Scientist: A methionine on a loop, beside a helix of leucines and valine, marks this site on ribosomal RNA large subunit methyltransferase H, from the Terrabacteria group.

The target sequence is: MKIKLVVVGKLKEKYLKDGIAEYVKRMGTMLPLEIIELADEKIPDNASEKEAEALKKREGEKILSRIQAGDQLAILAIQGKLMSSEEVADFVKKAEVYGTGNLVFVIGGSLGLSKEVYQRSDLQISFGRMTLPHQLMRLVLVEQIYRAQMINRGSAYHK

The starting minibinder, 65 residues long, is: HPPLTREEEAVLTFVEAIERFAPILSKSNDERIWNALEGKADNFAKNPRFRKFAARLQAFIRKYR

A model of the two together, with the target as the first chain:
């Protein structure tokens, strides 16, 4: 099993890219993490509600094109299940032991995720009821994936 | 000790993740990132249950910003 992180939007700053790449490198001897960046849809300033929904649906189709039928899919949602690091580690371990495909995490764009992505998801995760800048959300999720693998390996990395 | 509530665990999880990123975030001169972290710390501080987590985040910001 490998872990995939499908994100809408690209990191611009080199220090963020390098920091995330270090975590990806550390996971190369464990369950490898692959990060897939999708281009975000630009919303016209005066877009109607219908236009915004069409963009969100198109963005969701791009996300779903990266998901195989046997994959376990977890999405980040503010209203999702609040999970401890131990609960995330248990989810990763269960996906590895009982899953038939890869484990996929998704961070949506500024419009949020489409209904079709929600319907496909196997789990909706929240790391808090508050929004974060997209860059921080990605950092936090990458660290939590690494932490989950370290927990499952009995590492002192987790306190 | 009573265990942490789900909300307290989520706040702690966020603060711990941020603290782990000190080597990365200390290189940032992006005020949007620091302003977002400060806003989160201020919001946490409004709730007495989160005060110690807010203080940890405030100390982190003071040290690395």
């Amino acid at each position: 099993m490998k872990i995939k992180l499908v994100v809408v939007g690209k990191l611009k700053e080199k220090y963020l890219k390098d920091g995330i790449a270090e975590y990806v490198k550390r996971m190369g001897t464990m369950l490898p993490l692959e990060i897939i960046e999708l281009a975000d849809e630009k919303i016209p300033d005066n877009a109607s509600e219908k236009e915004a929904e069409a963009l969100k649906k198109r963005e969701g189709e791009k996300i779903l094109s990266r998901i195989q039928a046997g994959d376990q899919l977890a999405i980040l949602a503010i209203q999702g299940k609040l999970m401890s690091s131990e609960e995330v580690a248990d989810f990763v371990k269960k996906a590895e032991v009982y899953g038939t495909g890869n484990l996929v995490f998704v961070i949506g764009g500024s419009l949020g995720l489409s209904k079709e992505v929600y319907q496909r998801s196997d789990l909706q995760i929240s790391f808090g009821r508050m929004t974060l800048p997209h860059q921080l959300m990605r950092l936090v999720l990458v660290e939590q994936i690494y932490r989950a693998q370290m927990i499952n390996r009995g590492s002192a990395y987790h306190k | 000790h009573p265990p942490l509530t789900r909300e307290e665990e989520a706040v702690l999880t966020f603060v711990e993740a941020i603290e782990r990123f000190a080597p990365i975030l200390s290189k940032s001169n992006d005020e949007r990132i620091w302003n977002a972290l400060e806003g989160k710390a201020d919001n946490f501080a409004k709730n007495p249950r989160f005060r110690k987590f807010a203080a940890r985040l405030q100390a982190f910001i003071r040290k690395y910003r």

How do they meet?

Colleague: The structures and binding outcomes here are all model predictions, and experiments might show something different. The binder's first helix runs from target L82 past V140 and L139 to Y15. Its second helix lies against that methionine, M130, and target L132, P133 and L136. Each variant is compared with the incumbent, the best design so far.

Scientist: What does N to D at position 43, in the binder's second helix, do?

Colleague: The model finds this variant more likely to bind, so it becomes the incumbent. N43 rests on target M130, whereas D43 has no consistent partner. Elsewhere, binder F21 gains target V140 and binder I33 gains target Q135, while binder T13 and A17 lose packing. A repulsion between binder E9 and target E87 also disappears, so the benefit may be indirect.

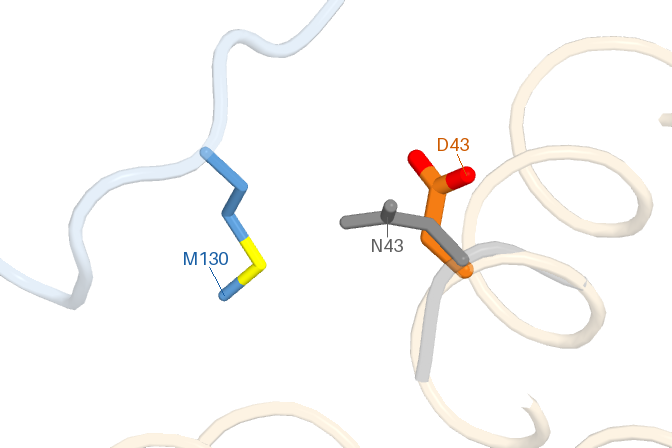
N to D at position 43 near target M130, with the old side chain gray, the new one orange and target residues blue. Only one of the repeated predictions is pictured each time, with dashes for its possible hydrogen bonds; a bond that most other predictions lack is treated as absent in the text.

Scientist: And E to L at position 16, in the first helix?

Colleague: That is less likely to bind, by the model, and is dropped. E16 only grazes target R147, and the leucine variant cannot be placed reliably. An acid may suit that positive neighbor better than a hydrocarbon does.

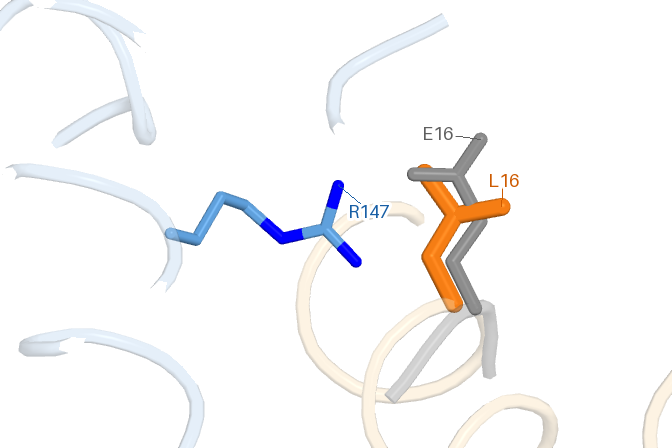
E to L at position 16, with target R147.

Scientist: What about K to R at position 27, at that helix's end?

Colleague: Binding is predicted to be less likely, so K27 stays. The lysine brushes target Y15; with arginine, the binder's placement is uncertain. The charge is unchanged, and so light a contact doesn't explain the loss.

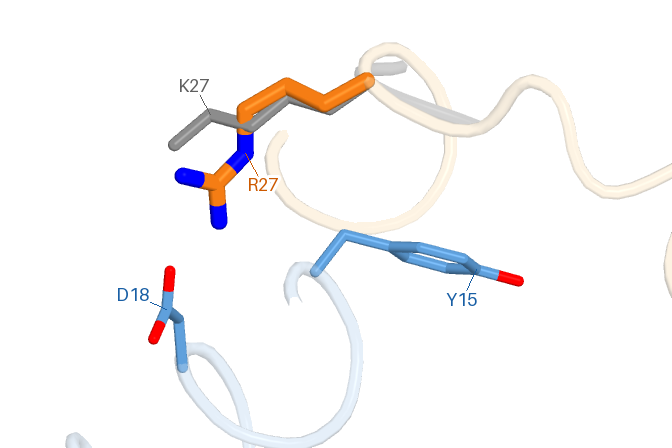
K to R at position 27, with target Y15 and D18.

Scientist: How does K to Q at position 40, in the second helix, fare?

Colleague: It is more likely to bind, by the model, and is carried forward. K40 lies on target M130 and L132 and hydrogen-bonds to the T131 backbone; Q40 lies on target G128 and M130. Binder A10 gains target L82 and M83, and binder T13 bonds to target S85, although binder R32 loses its salt bridge to target E13. A shorter, neutral side chain may settle more easily against this loop.

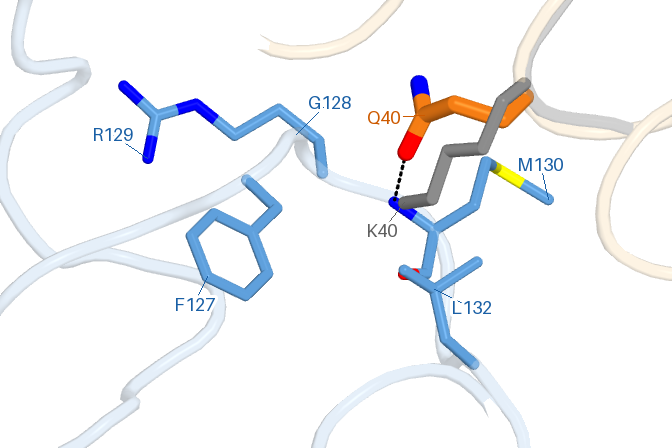
K to Q at position 40, with the old binder laid onto the new pose beside target G128, M130 and L132.

Scientist: What happens with F to W at position 14, in the first helix?

Colleague: The model rates it less likely to bind, and F14 remains. Both rings contact target F127, L132 and V140, but binder R20 loses its salt bridge to target E143, and binder Q40 leaves target G128. The larger ring perhaps shifts the binder.

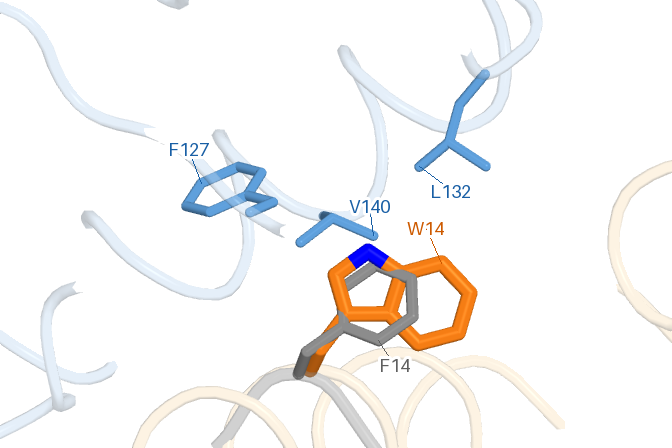
F to W at position 14, with target F127, L132 and V140.

Scientist: And F to Y at position 44, in the second helix?

Colleague: The predicted chance of binding is about the same, so the incumbent stands. F44 skims target F127 and G128, and tyrosine adds a hydrogen bond to the F127 backbone. That bond may merely replace one with water.

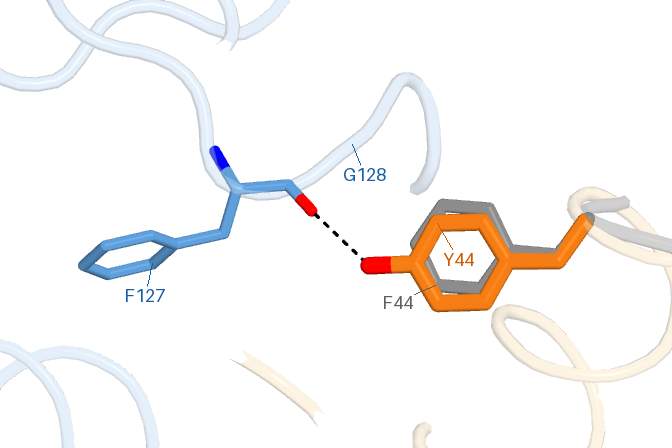
F to Y at position 44, with target F127 and G128.

Scientist: What of L to P at position 37, in the same helix?

Colleague: This variant is far less likely to bind, by the model, and is discarded. L37 sits against target L136, while the proline variant has no dependable placement. Proline lacks the backbone hydrogen a helix needs, so it probably distorts the helix as well as removing a hydrophobic contact.

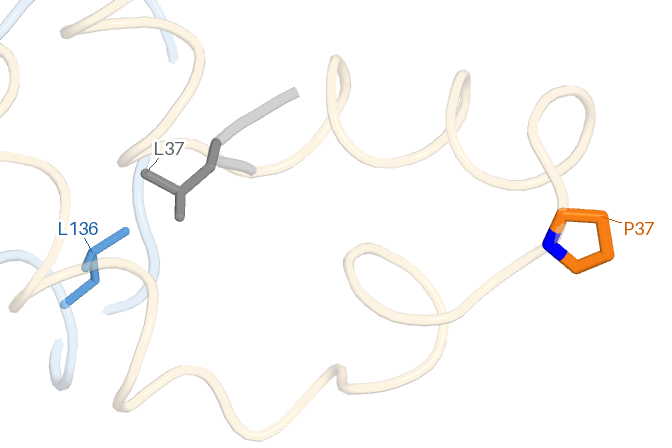
L to P at position 37, with the variant laid onto the earlier design's pose beside target L136.

Scientist: How about F to L at position 14?

Colleague: The model sees little difference in the likelihood of binding, so F14 is retained. Leucine keeps target L132 and V140 and trades F127 for M130. Binder D30 and F44 gain contacts, while binder A10 and T13 lose theirs around target L82 to S85. This patch seems to tolerate a smaller hydrophobic group better than a larger one.

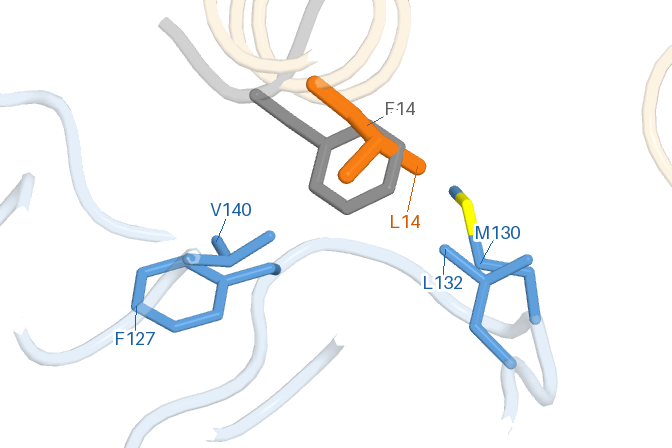
F to L at position 14, with target F127, M130, L132 and V140.

Scientist: And L to V at position 37?

Colleague: Binding becomes less likely in the prediction, and L37 stays. Valine hardly reaches target L136, and the links from binder R20 to target E143 and binder Q40 to target G128 are lost. Taken with proline, this suggests a need for both leucine's reach and its preference for helices.

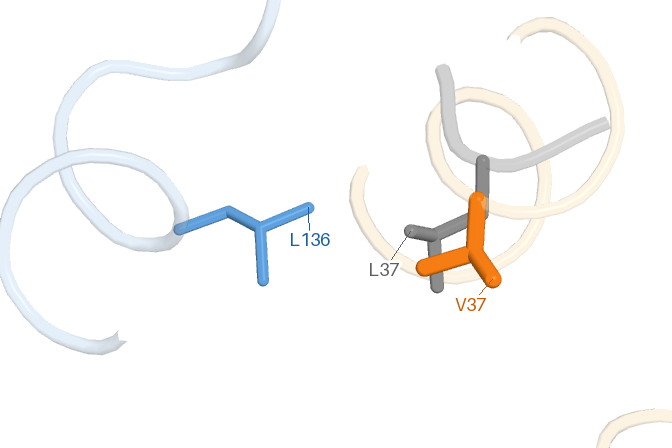
L to V at position 37, with target L136.

Scientist: What does A to V at position 17, in the first helix, give?

Colleague: It gives a design the model considers less likely to bind, so A17 remains. Alanine lightly touches target V140, E143, Q144 and R147. Valine presses on V140 and E143, but binder T13 loses a hydrogen bond to target S85, and binder E16 a salt bridge to target R147. The added bulk may prop the helix away.

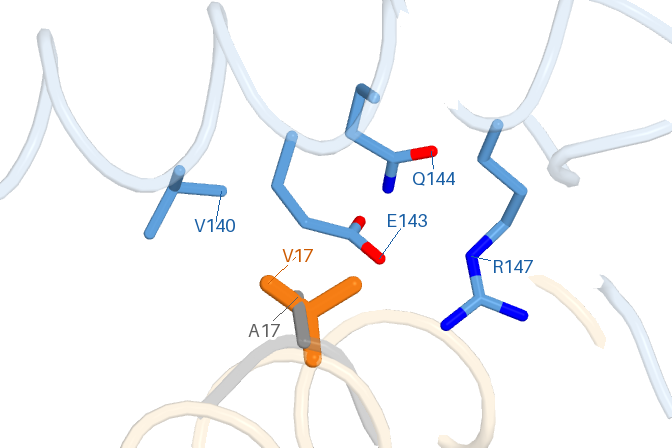
A to V at position 17, with target V140, E143, Q144 and R147.

Scientist: And T to S at position 13, one turn earlier?

Colleague: By the model it is more likely to bind, and it takes over as incumbent. Serine keeps threonine's packing and hydrogen bonds with target S85, adds contact with target S84, and forms a backbone hydrogen bond with target Q144. Binder R20 loses its salt bridge to target E143. Removing the methyl group plausibly allows a closer fit while preserving the hydroxyl.

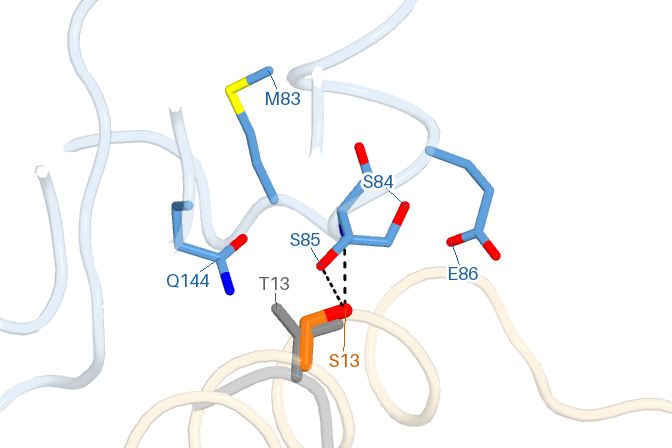
T to S at position 13, with target S84, S85 and Q144.

Scientist: What about S to D at position 28, in the loop between the helices?

Colleague: It is about as likely to bind, by the model, and isn't kept. Either residue touches and hydrogen-bonds to target Y15, so the charge appears to add little.

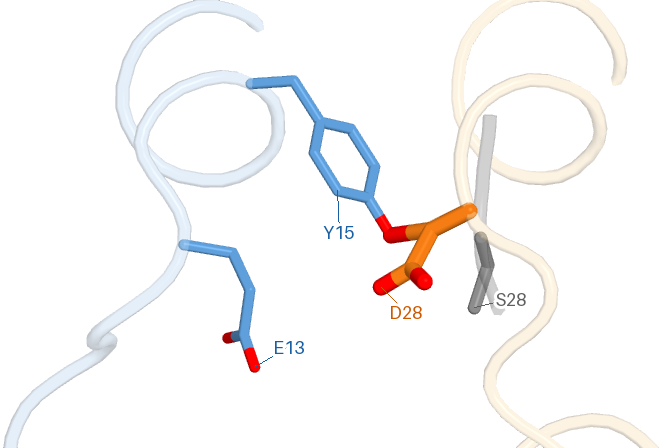
S to D at position 28, with target E13 and Y15.

Scientist: How does F to L at position 21, in the first helix, turn out?

Colleague: The model makes it far more likely to bind, and it is the new incumbent. Leucine meets the same target residues as phenylalanine: Y23, L139, V140 and E143. Around it, binder A17 gains target Q144, binder I33 gains target L136, and binder E16 forms a backbone hydrogen bond with target R147, while binder S13 loses its bond to Q144. A smaller, more flexible side chain may seat both helices better, though the contacts don't fully explain so large a gain.

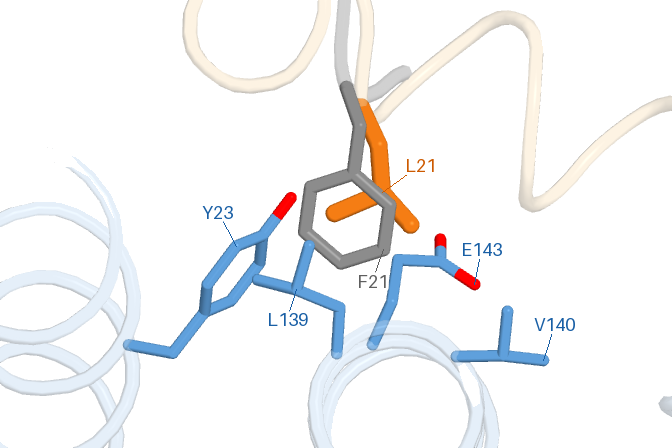
F to L at position 21, with target Y23, L139, V140 and E143.

Scientist: And E to R at position 9, early in that helix?

Colleague: Predicted binding is essentially unchanged, so E9 stays. Arginine turns a repulsion with target E86 into a salt bridge. Water may screen these charges enough that the pairing matters little.

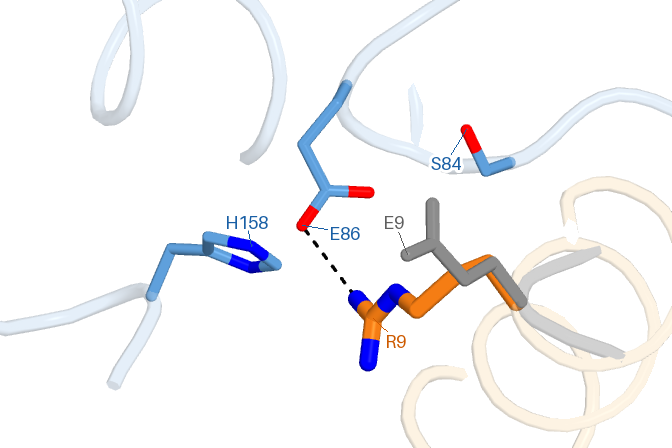
E to R at position 9, with target S84, E86 and H158.

Scientist: What follows from A to I at position 36, in the second helix?

Colleague: The variant is less likely to bind, according to the model, and is set aside. Alanine rests on target P133, and isoleucine reaches L132 as well. However, binder I33 leaves target L136 and binder Q40 leaves target G128, which suggests the bulk displaces its neighbors.

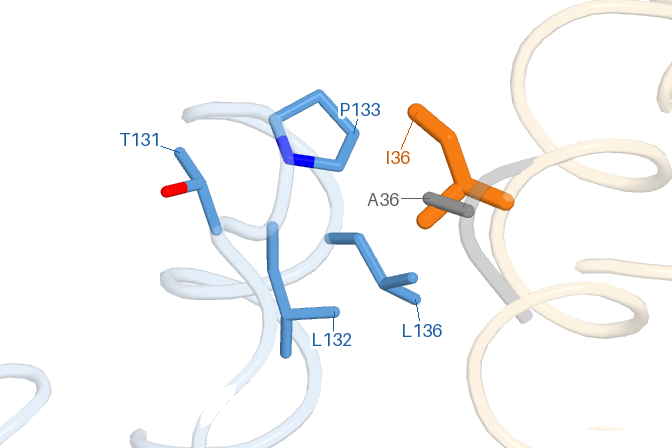
A to I at position 36, with target L132, P133 and L136.

Scientist: And G to F at position 39, a turn further along?

Colleague: The model finds binding about equally likely, and G39 remains. Both residues only graze target M130, so the ring apparently finds no surface to cover.

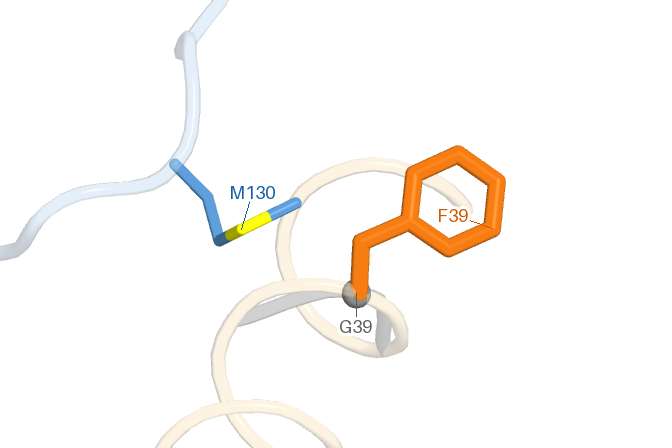
G to F at position 39, with target M130.

Scientist: What about E to D at position 9?

Colleague: That roughly ties with the incumbent in the prediction and isn't adopted. The shorter acid escapes the repulsion from target E86 and just brushes target S84, with no evident benefit.

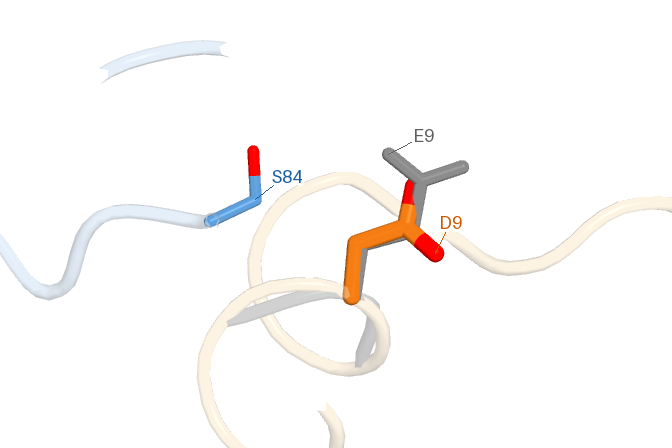
E to D at position 9, with target S84.

Scientist: And E to S at position 9?

Colleague: It is about as likely to bind, by the model, so the incumbent holds. Serine removes the charge near target E86 and lightly touches target S84. With acidic, basic and neutral residues faring alike, this position seems to contribute little.

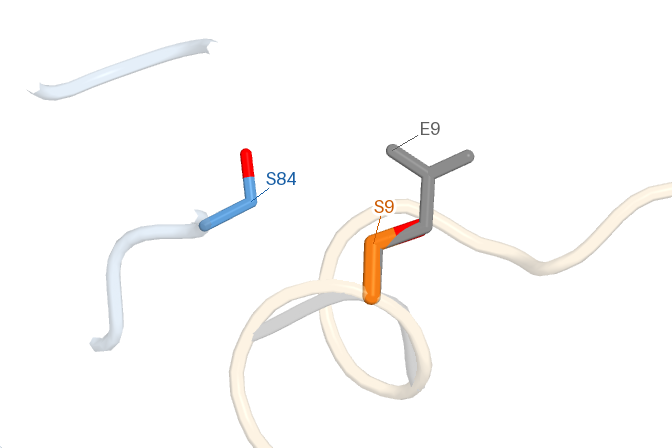
E to S at position 9, with target S84.

Scientist: How does I to V at position 24, in the first helix, compare?

Colleague: The modelled likelihood of binding hardly moves, and I24 stays. Valine still reaches target Y15, G19 and L139, so isoleucine's extra carbon looks dispensable.

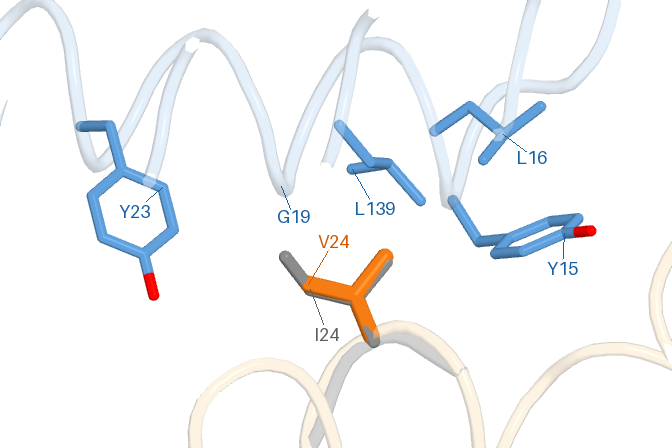
I to V at position 24, with target Y15, G19 and L139.

Scientist: Which design comes out best overall?

Colleague: The one carrying four mutations: N to D at position 43, K to Q at position 40, T to S at position 13 and F to L at position 21. By the model, it is far more likely to bind than the start, and its interface is confidently predicted.

Its sequence is: HPPLTREEEAVLSFVEAIERLAPILSKSNDERIWNALEGQADDFAKNPRFRKFAARLQAFIRKYR

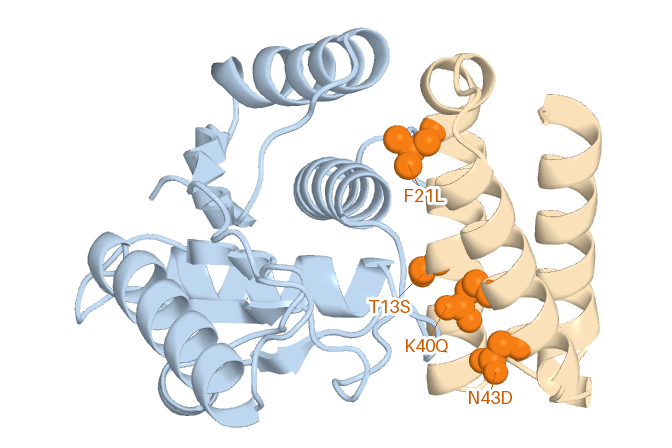
The whole final complex, with the target pale blue, the binder pale orange and the side chains that differ from the start as orange spheres.

Scientist: So what does this target want from a binder?

Colleague: The predictions favor hydrophobic side chains of the right size at the center. That means binder L21 against target Y23, L139 and V140, binder L37 on target L136, phenylalanine or leucine at position 14 against target L132 and V140, and isoleucine or valine at position 24 by target Y15.

They favor small residues where the helices come close: binder S13 bonding to target S85, binder A17 by target Q144 and binder A36 on target P133. Beside target M130 they prefer binder Q40 and D43, both of which touch it in the final design. At the edges, binder E16 and K27 fare better than the replacements tried.

They argue against tryptophan at position 14, branched bulk at 17 or 36, and proline or valine at 37. An added salt bridge at position 9 or hydrogen bond at 44 brings no clear predicted gain, so a close fit appears to matter more here than extra polar contacts.